User: How can an antibody grip a patch where small, nonpolar side chains sit among charges of both signs? The target is a helix-turn-helix transcriptional regulator from Bradyrhizobium.

Target: MDVRAIFGTNMRRYRLAAELSQEELAARMGVEQYYISGLEAGRRNPTLETVARVAKALGVKVGQLFEERARVKGPQVGSRRKST

Starting Fv: VH: DVQLQESGPSLVKPSQTLSLTCSVTGDSFRRPAWSWIRKFPGNRLEYMGYVFFDGSTGYNPSLKSRISITRDTSKNQYYLDLNSVTTEDTATYYCANRNLSYWGQGTLVTVSA VL: DIVLTQSPATLSVTPGNSVSLSCRASQSIGRVLHWYQQKSHESPRLLIKYASTRLSGIPSRFRGRGRGTRFRLSINSVETEDFGMYFCQQSLEALPTFGGGTKLEIK

Advisor: It needs close packing alongside well-placed polar partners. Initially, heavy-chain aromatics cover the target's Y14 and A17, polar groups meet E19, and the light chain lies against E24 and R28. Binder residues carry H: or L:, target residues have no prefix, and numbering is sequential along each chain. Every structure and effect here is computed, and none is measured.

User: What comes of R to K at position H:98 with N to F at position H:99?

Advisor: The calculation disfavors the pair. Both original residues hydrogen-bond to E19 through their backbones. H:K98 still rests on A18 and H:F99 finds L20, but both bonds disappear, which may explain the setback.

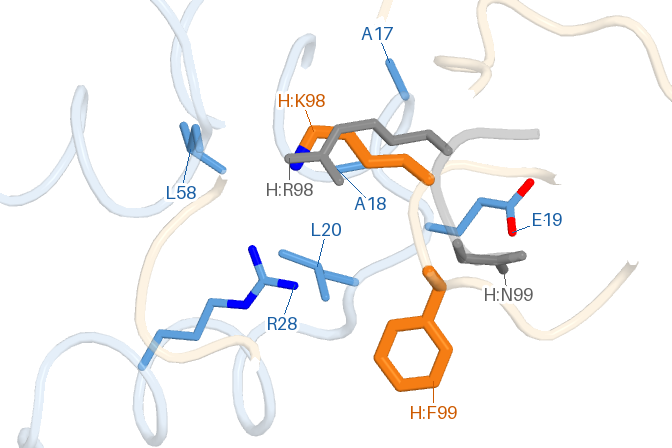
R to K at H:98 and N to F at H:99 near A18, E19 and L20, with old side chains gray, new ones orange and target residues blue. These views use one predicted model apiece and draw its polar contacts as dashes; a bond that most other predictions lack is treated as absent in the text.

User: And F to T at position H:52 with R to Y at position H:98?

Advisor: This step is strongly disfavored. H:F52 covers Y14, A17, A18 and V60, whereas threonine only grazes G59. The binder shifts, H:Y98 lies against L58 and G59, and H:Y50 loses G59. Removing the central ring is a plausible cause, though neither change is isolated.

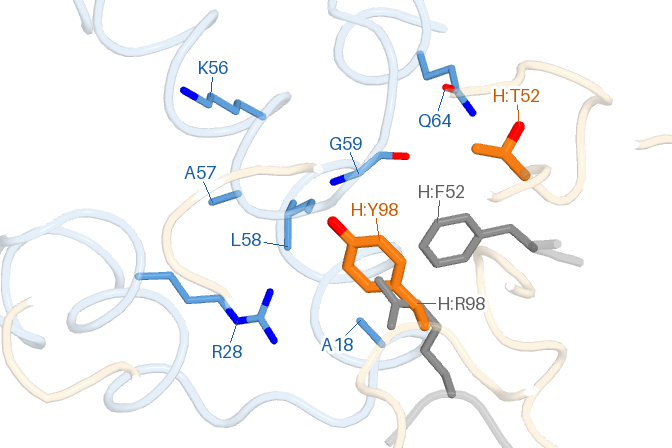
F to T at H:52 and R to Y at H:98, with A18, L58 and G59.

User: What about L to D at position L:92?

Advisor: It is disfavored. Leucine lies against R28, while aspartate hardly reaches it despite the opposite charge. The backbone bonds from H:R98 and H:N99 to E19 also go. Nonpolar contact with arginine's long side chain seems more useful here.

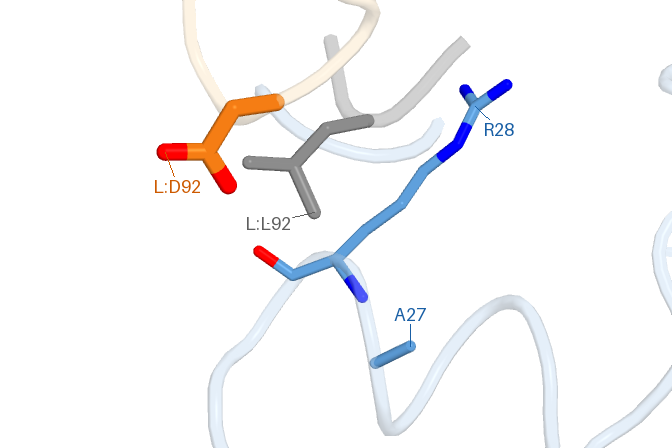
L to D at L:92, beside A27 and R28.

User: How does D to V at position H:54 fare?

Advisor: The calculation strongly disfavors it. Aspartate hydrogen-bonds to Y14 and Q64, which valine's side chain cannot do. H:F52 and H:F53 also lose Y14, suggesting that these bonds help seat the neighboring rings.

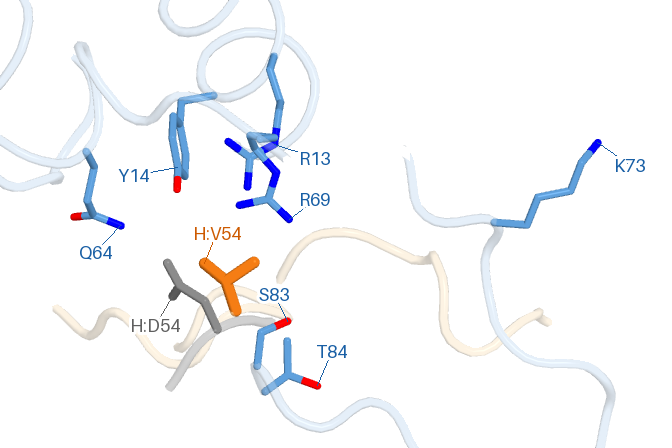
D to V at H:54, near R13, Y14 and Q64.

User: Suppose we combine R to L at position H:31, Y to R at position L:50 and E to K at position L:93?

Advisor: That is heavily disfavored, and no reliable pose emerges. It removes the arginine paired with E19 and the ring against E24, but the new contacts are unknown.

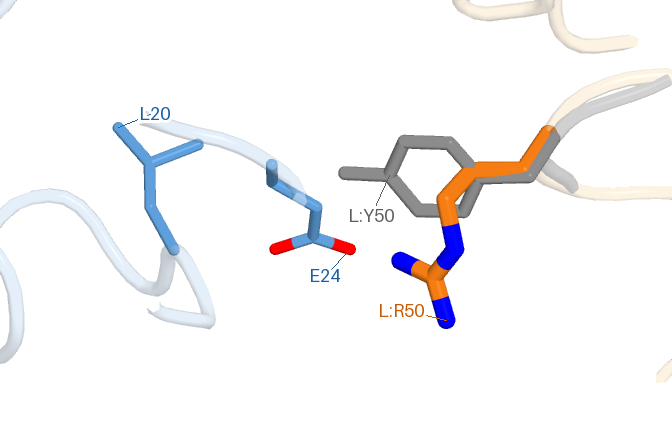
Y to R at L:50, overlaid on the earlier pose near L20 and E24.

User: What does D to S at position H:54 do?

Advisor: Serine is disfavored, though less than valine. It keeps the hydrogen bond to Y14 but loses Q64, and H:R98 loses its backbone bond to E19. A small hydroxyl apparently replaces only part of the carboxylate's role.

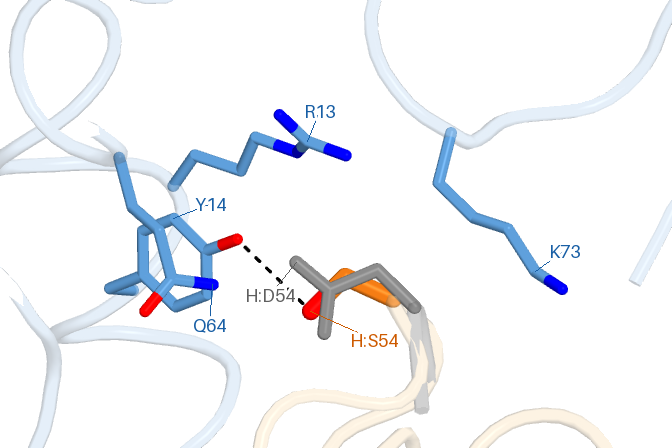
D to S at H:54, with Y14 and Q64.

User: And R to E at position H:98, S to K at position L:91 and E to N at position L:93?

Advisor: Together they are strongly disfavored. Originally H:R98 touches A18 and E19, and L:S91 bonds to R28. The variant cannot be placed with confidence, so contacts cannot identify the cause.

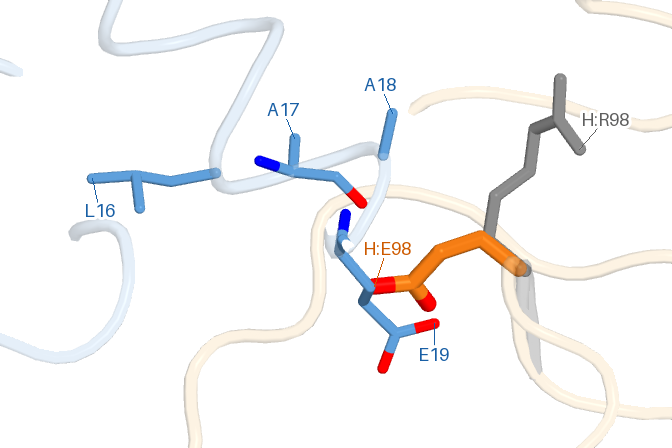
R to E at H:98, superimposed on the earlier pose by A18 and E19.

User: What of R to Y at position H:31, F to I at position H:52 and D to L at position H:54?

Advisor: The calculation heavily disfavors this set and gives no dependable pose. Replacing an E19 salt bridge partner, the central ring and the carboxylate bonded to Y14 and Q64 probably removes too much support.

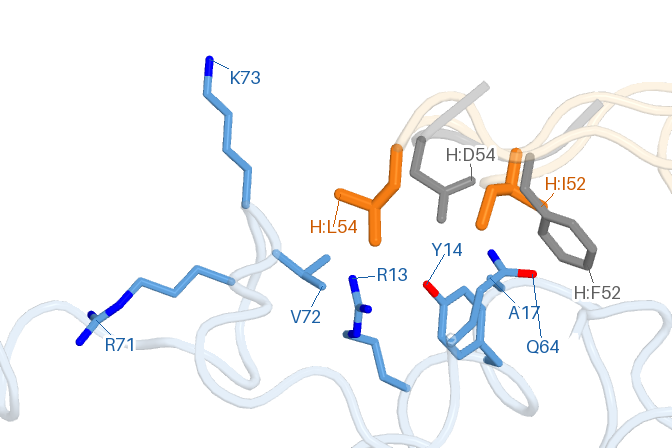
F to I at H:52 and D to L at H:54, near Y14, A17 and Q64.

User: How about D to H at position H:54 with Y to R at position L:50?

Advisor: These are strongly disfavored. L:R50 gains a salt bridge to E24, but histidine makes neither of aspartate's hydrogen bonds, and H:F53 leaves R13, Y14 and A17 for P75. The new charge pair seemingly cannot compensate.

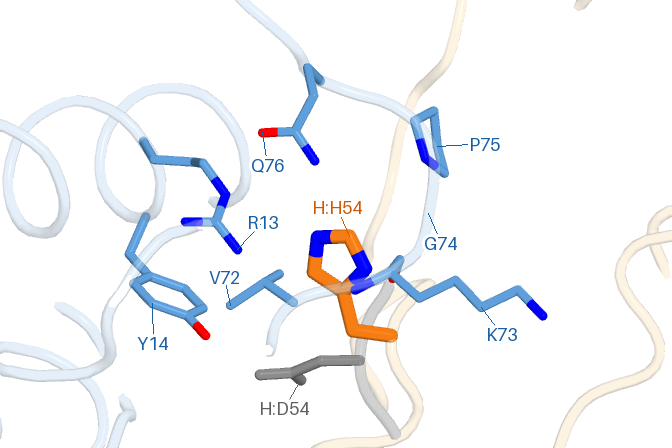
D to H at H:54, with R13, Y14 and P75.

User: What happens with Y to K at position H:50?

Advisor: It is sharply disfavored, so the starting design remains the current lead. Tyrosine lies on G59 and hydrogen-bonds to its backbone. Lysine yields no trustworthy pose; perhaps a flexible, charged chain suits that exposed backbone poorly.

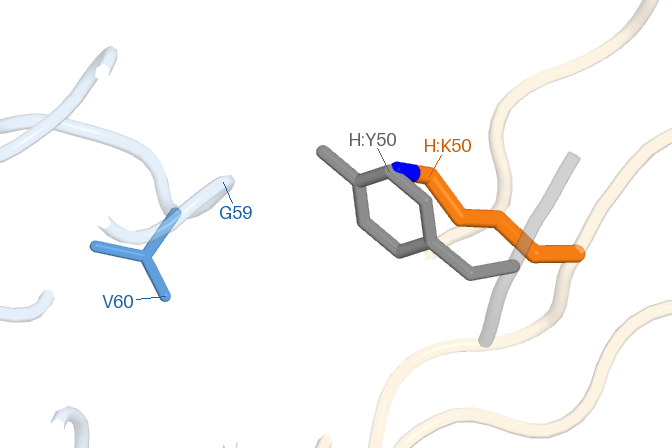
Y to K at H:50, beside G59 and V60.

User: And F to W at position H:53 with S to L at position H:56?

Advisor: The calculation favors this pair, which becomes the current lead. In a shifted pose, tryptophan keeps R13, Y14 and A17, reaches V72 and G74, and bonds to the V72 backbone. Leucine trades serine's Q64 hydrogen bond for packing against V60 and Q64. Either larger side chain could help by burying more surface.

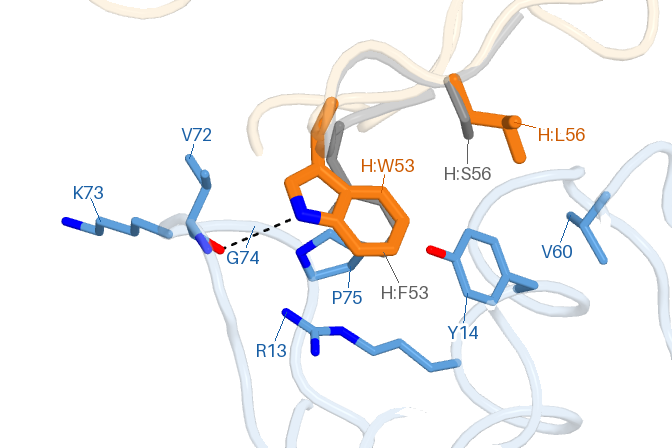
F to W at H:53 and S to L at H:56, among Y14, V60 and V72.

User: What follows from P to Y at position H:32?

Advisor: It is favored and carried forward. Proline touches A17 and P75, while tyrosine covers A17 and E19. The pose adjusts, H:A33 forms a backbone-to-backbone hydrogen bond with A17, and L:Y50 reaches A27. Releasing proline's constraint may let the loop settle against the helix.

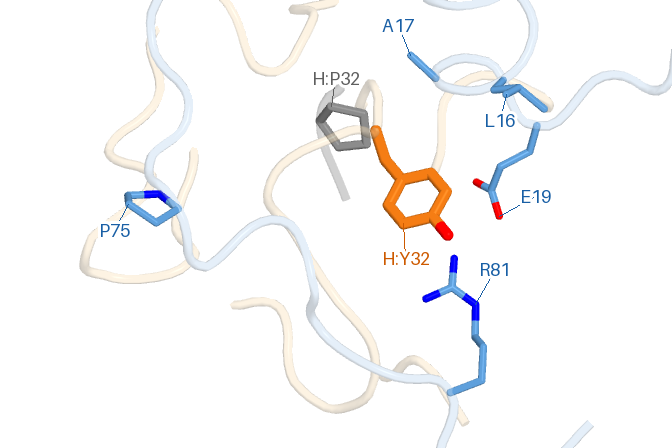
P to Y at H:32, near A17, E19 and P75.

User: How do Y to L at position H:32 and S to D at position L:91 compare?

Advisor: They are neither favored nor disfavored, so the current lead stays. Leucine preserves contact with A17 and E19. Aspartate adds a salt bridge to R28, but L:Y50 loses its hydrogen bond there, possibly an even exchange.

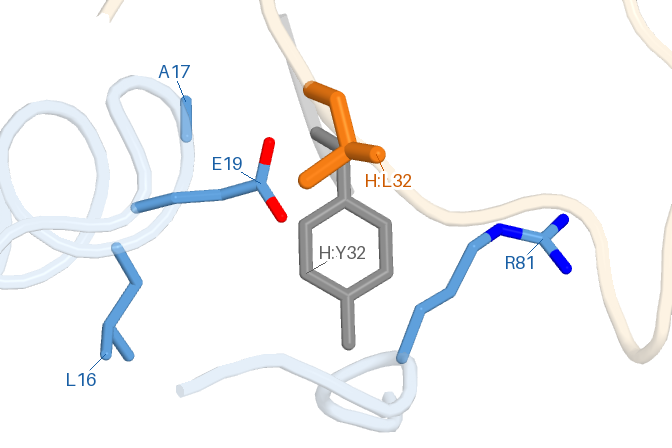
Y to L at H:32, with A17 and E19.

User: What about N to Y at position H:97 with Y to Q at position L:50?

Advisor: The calculation strongly disfavors them, leaving the pose uncertain. H:N97 bonds to E19, while L:Y50 spans E24, A27 and R28. Crowding at the first site or lost coverage at the second could be responsible.

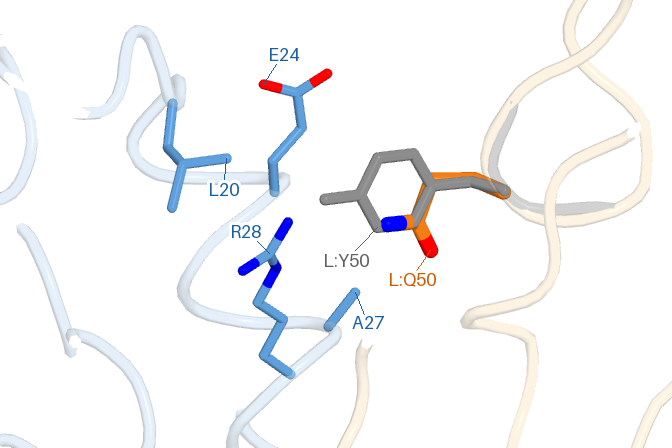
Y to Q at L:50, laid over the earlier pose near E24, A27 and R28.

User: And Y to N at position H:32, N to R at position H:97 and S to M at position L:91?

Advisor: This step is heavily disfavored. H:R97 forms a salt bridge with E19 and L:M91 lies against R28, but H:N32 merely brushes A17, and H:R98 leaves A18 and approaches the like-charged R28. Lost packing and repulsion may outweigh the gains.

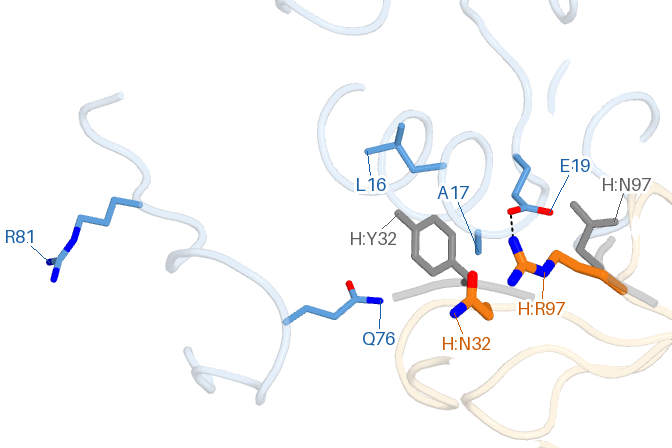
Y to N at H:32 and N to R at H:97, beside A17 and E19.

User: What does W to F at position H:53 show?

Advisor: The calculation is essentially indifferent, and tryptophan stays. Both rings cover R13 and A17; phenylalanine exchanges K73 for Y14, and H:D54 regains Q64. The larger ring appears dispensable in this setting.

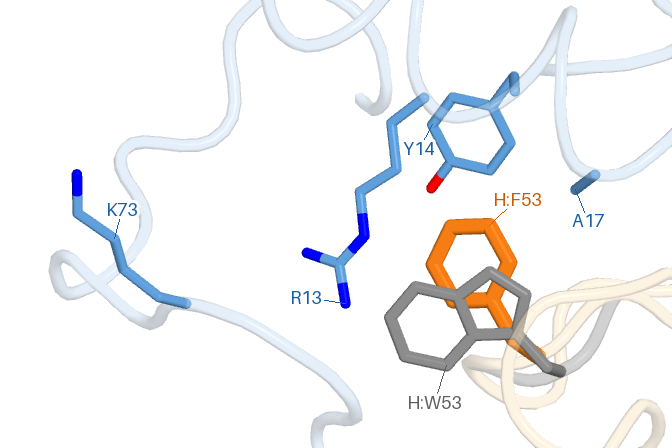
W to F at H:53, with R13, Y14, A17 and K73.

User: How about Y to M at position H:32, F to Y at position H:52 and W to F at position H:53?

Advisor: This combination is favored and becomes the current lead. Methionine keeps A17 and E19, and H:F53 covers R13, Y14 and A17. H:Y52 retains its packing and adds a hydrogen bond to the L58 backbone. H:R98 also bonds there, and H:D54 to Q64. The added hydroxyl may contribute, but no variant isolates it.

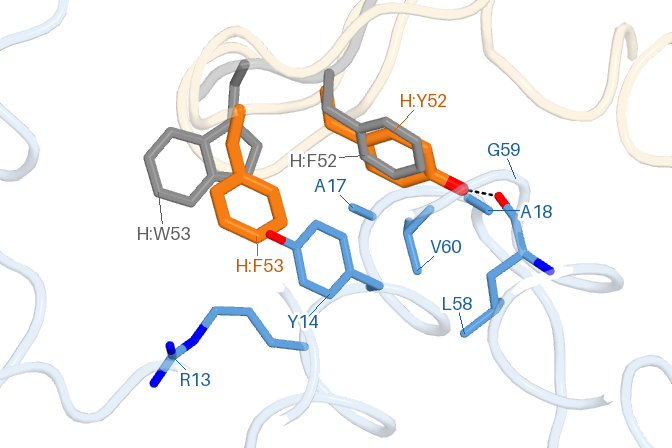
F to Y at H:52 and W to F at H:53, near Y14, A17 and L58.

User: Which design is best overall, and what does this target want?

Advisor: That last lead is best, and is strongly favored over the start, with a confidently predicted interface.

Final Fv: VH: DVQLQESGPSLVKPSQTLSLTCSVTGDSFRRMAWSWIRKFPGNRLEYMGYVYFDGLTGYNPSLKSRISITRDTSKNQYYLDLNSVTTEDTATYYCANRNLSYWGQGTLVTVSA VL: DIVLTQSPATLSVTPGNSVSLSCRASQSIGRVLHWYQQKSHESPRLLIKYASTRLSGIPSRFRGRGRGTRFRLSINSVETEDFGMYFCQQSLEALPTFGGGTKLEIK

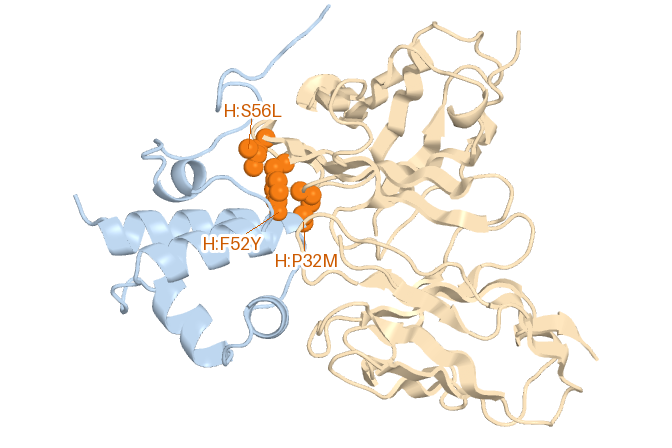
The whole complex, with the target pale blue, the binder pale orange and side chains that differ from the start as orange spheres.

The predictions favor aromatic rings at H:52 and H:53 over Y14 and A17, tyrosine at H:50 against G59, and aspartate at H:54 bonding to Y14 and Q64. At H:32 they favor a sizable, largely nonpolar side chain spanning A17 and E19, and the best design adds leucine at H:56 against V60, K61 and Q64. Around this core, H:N97 and H:N99 hydrogen-bond to E19, H:R98 covers A18, and L:Y50, L:S91 and L:L92 meet R28.

They argue against replacing H:D54, putting lysine at H:50 or aspartate at L:92, and, less directly, removing the ring at H:52. No step that adds a salt bridge comes out ahead, so preserving packing and hydrogen bonds looks the better route to predicted affinity.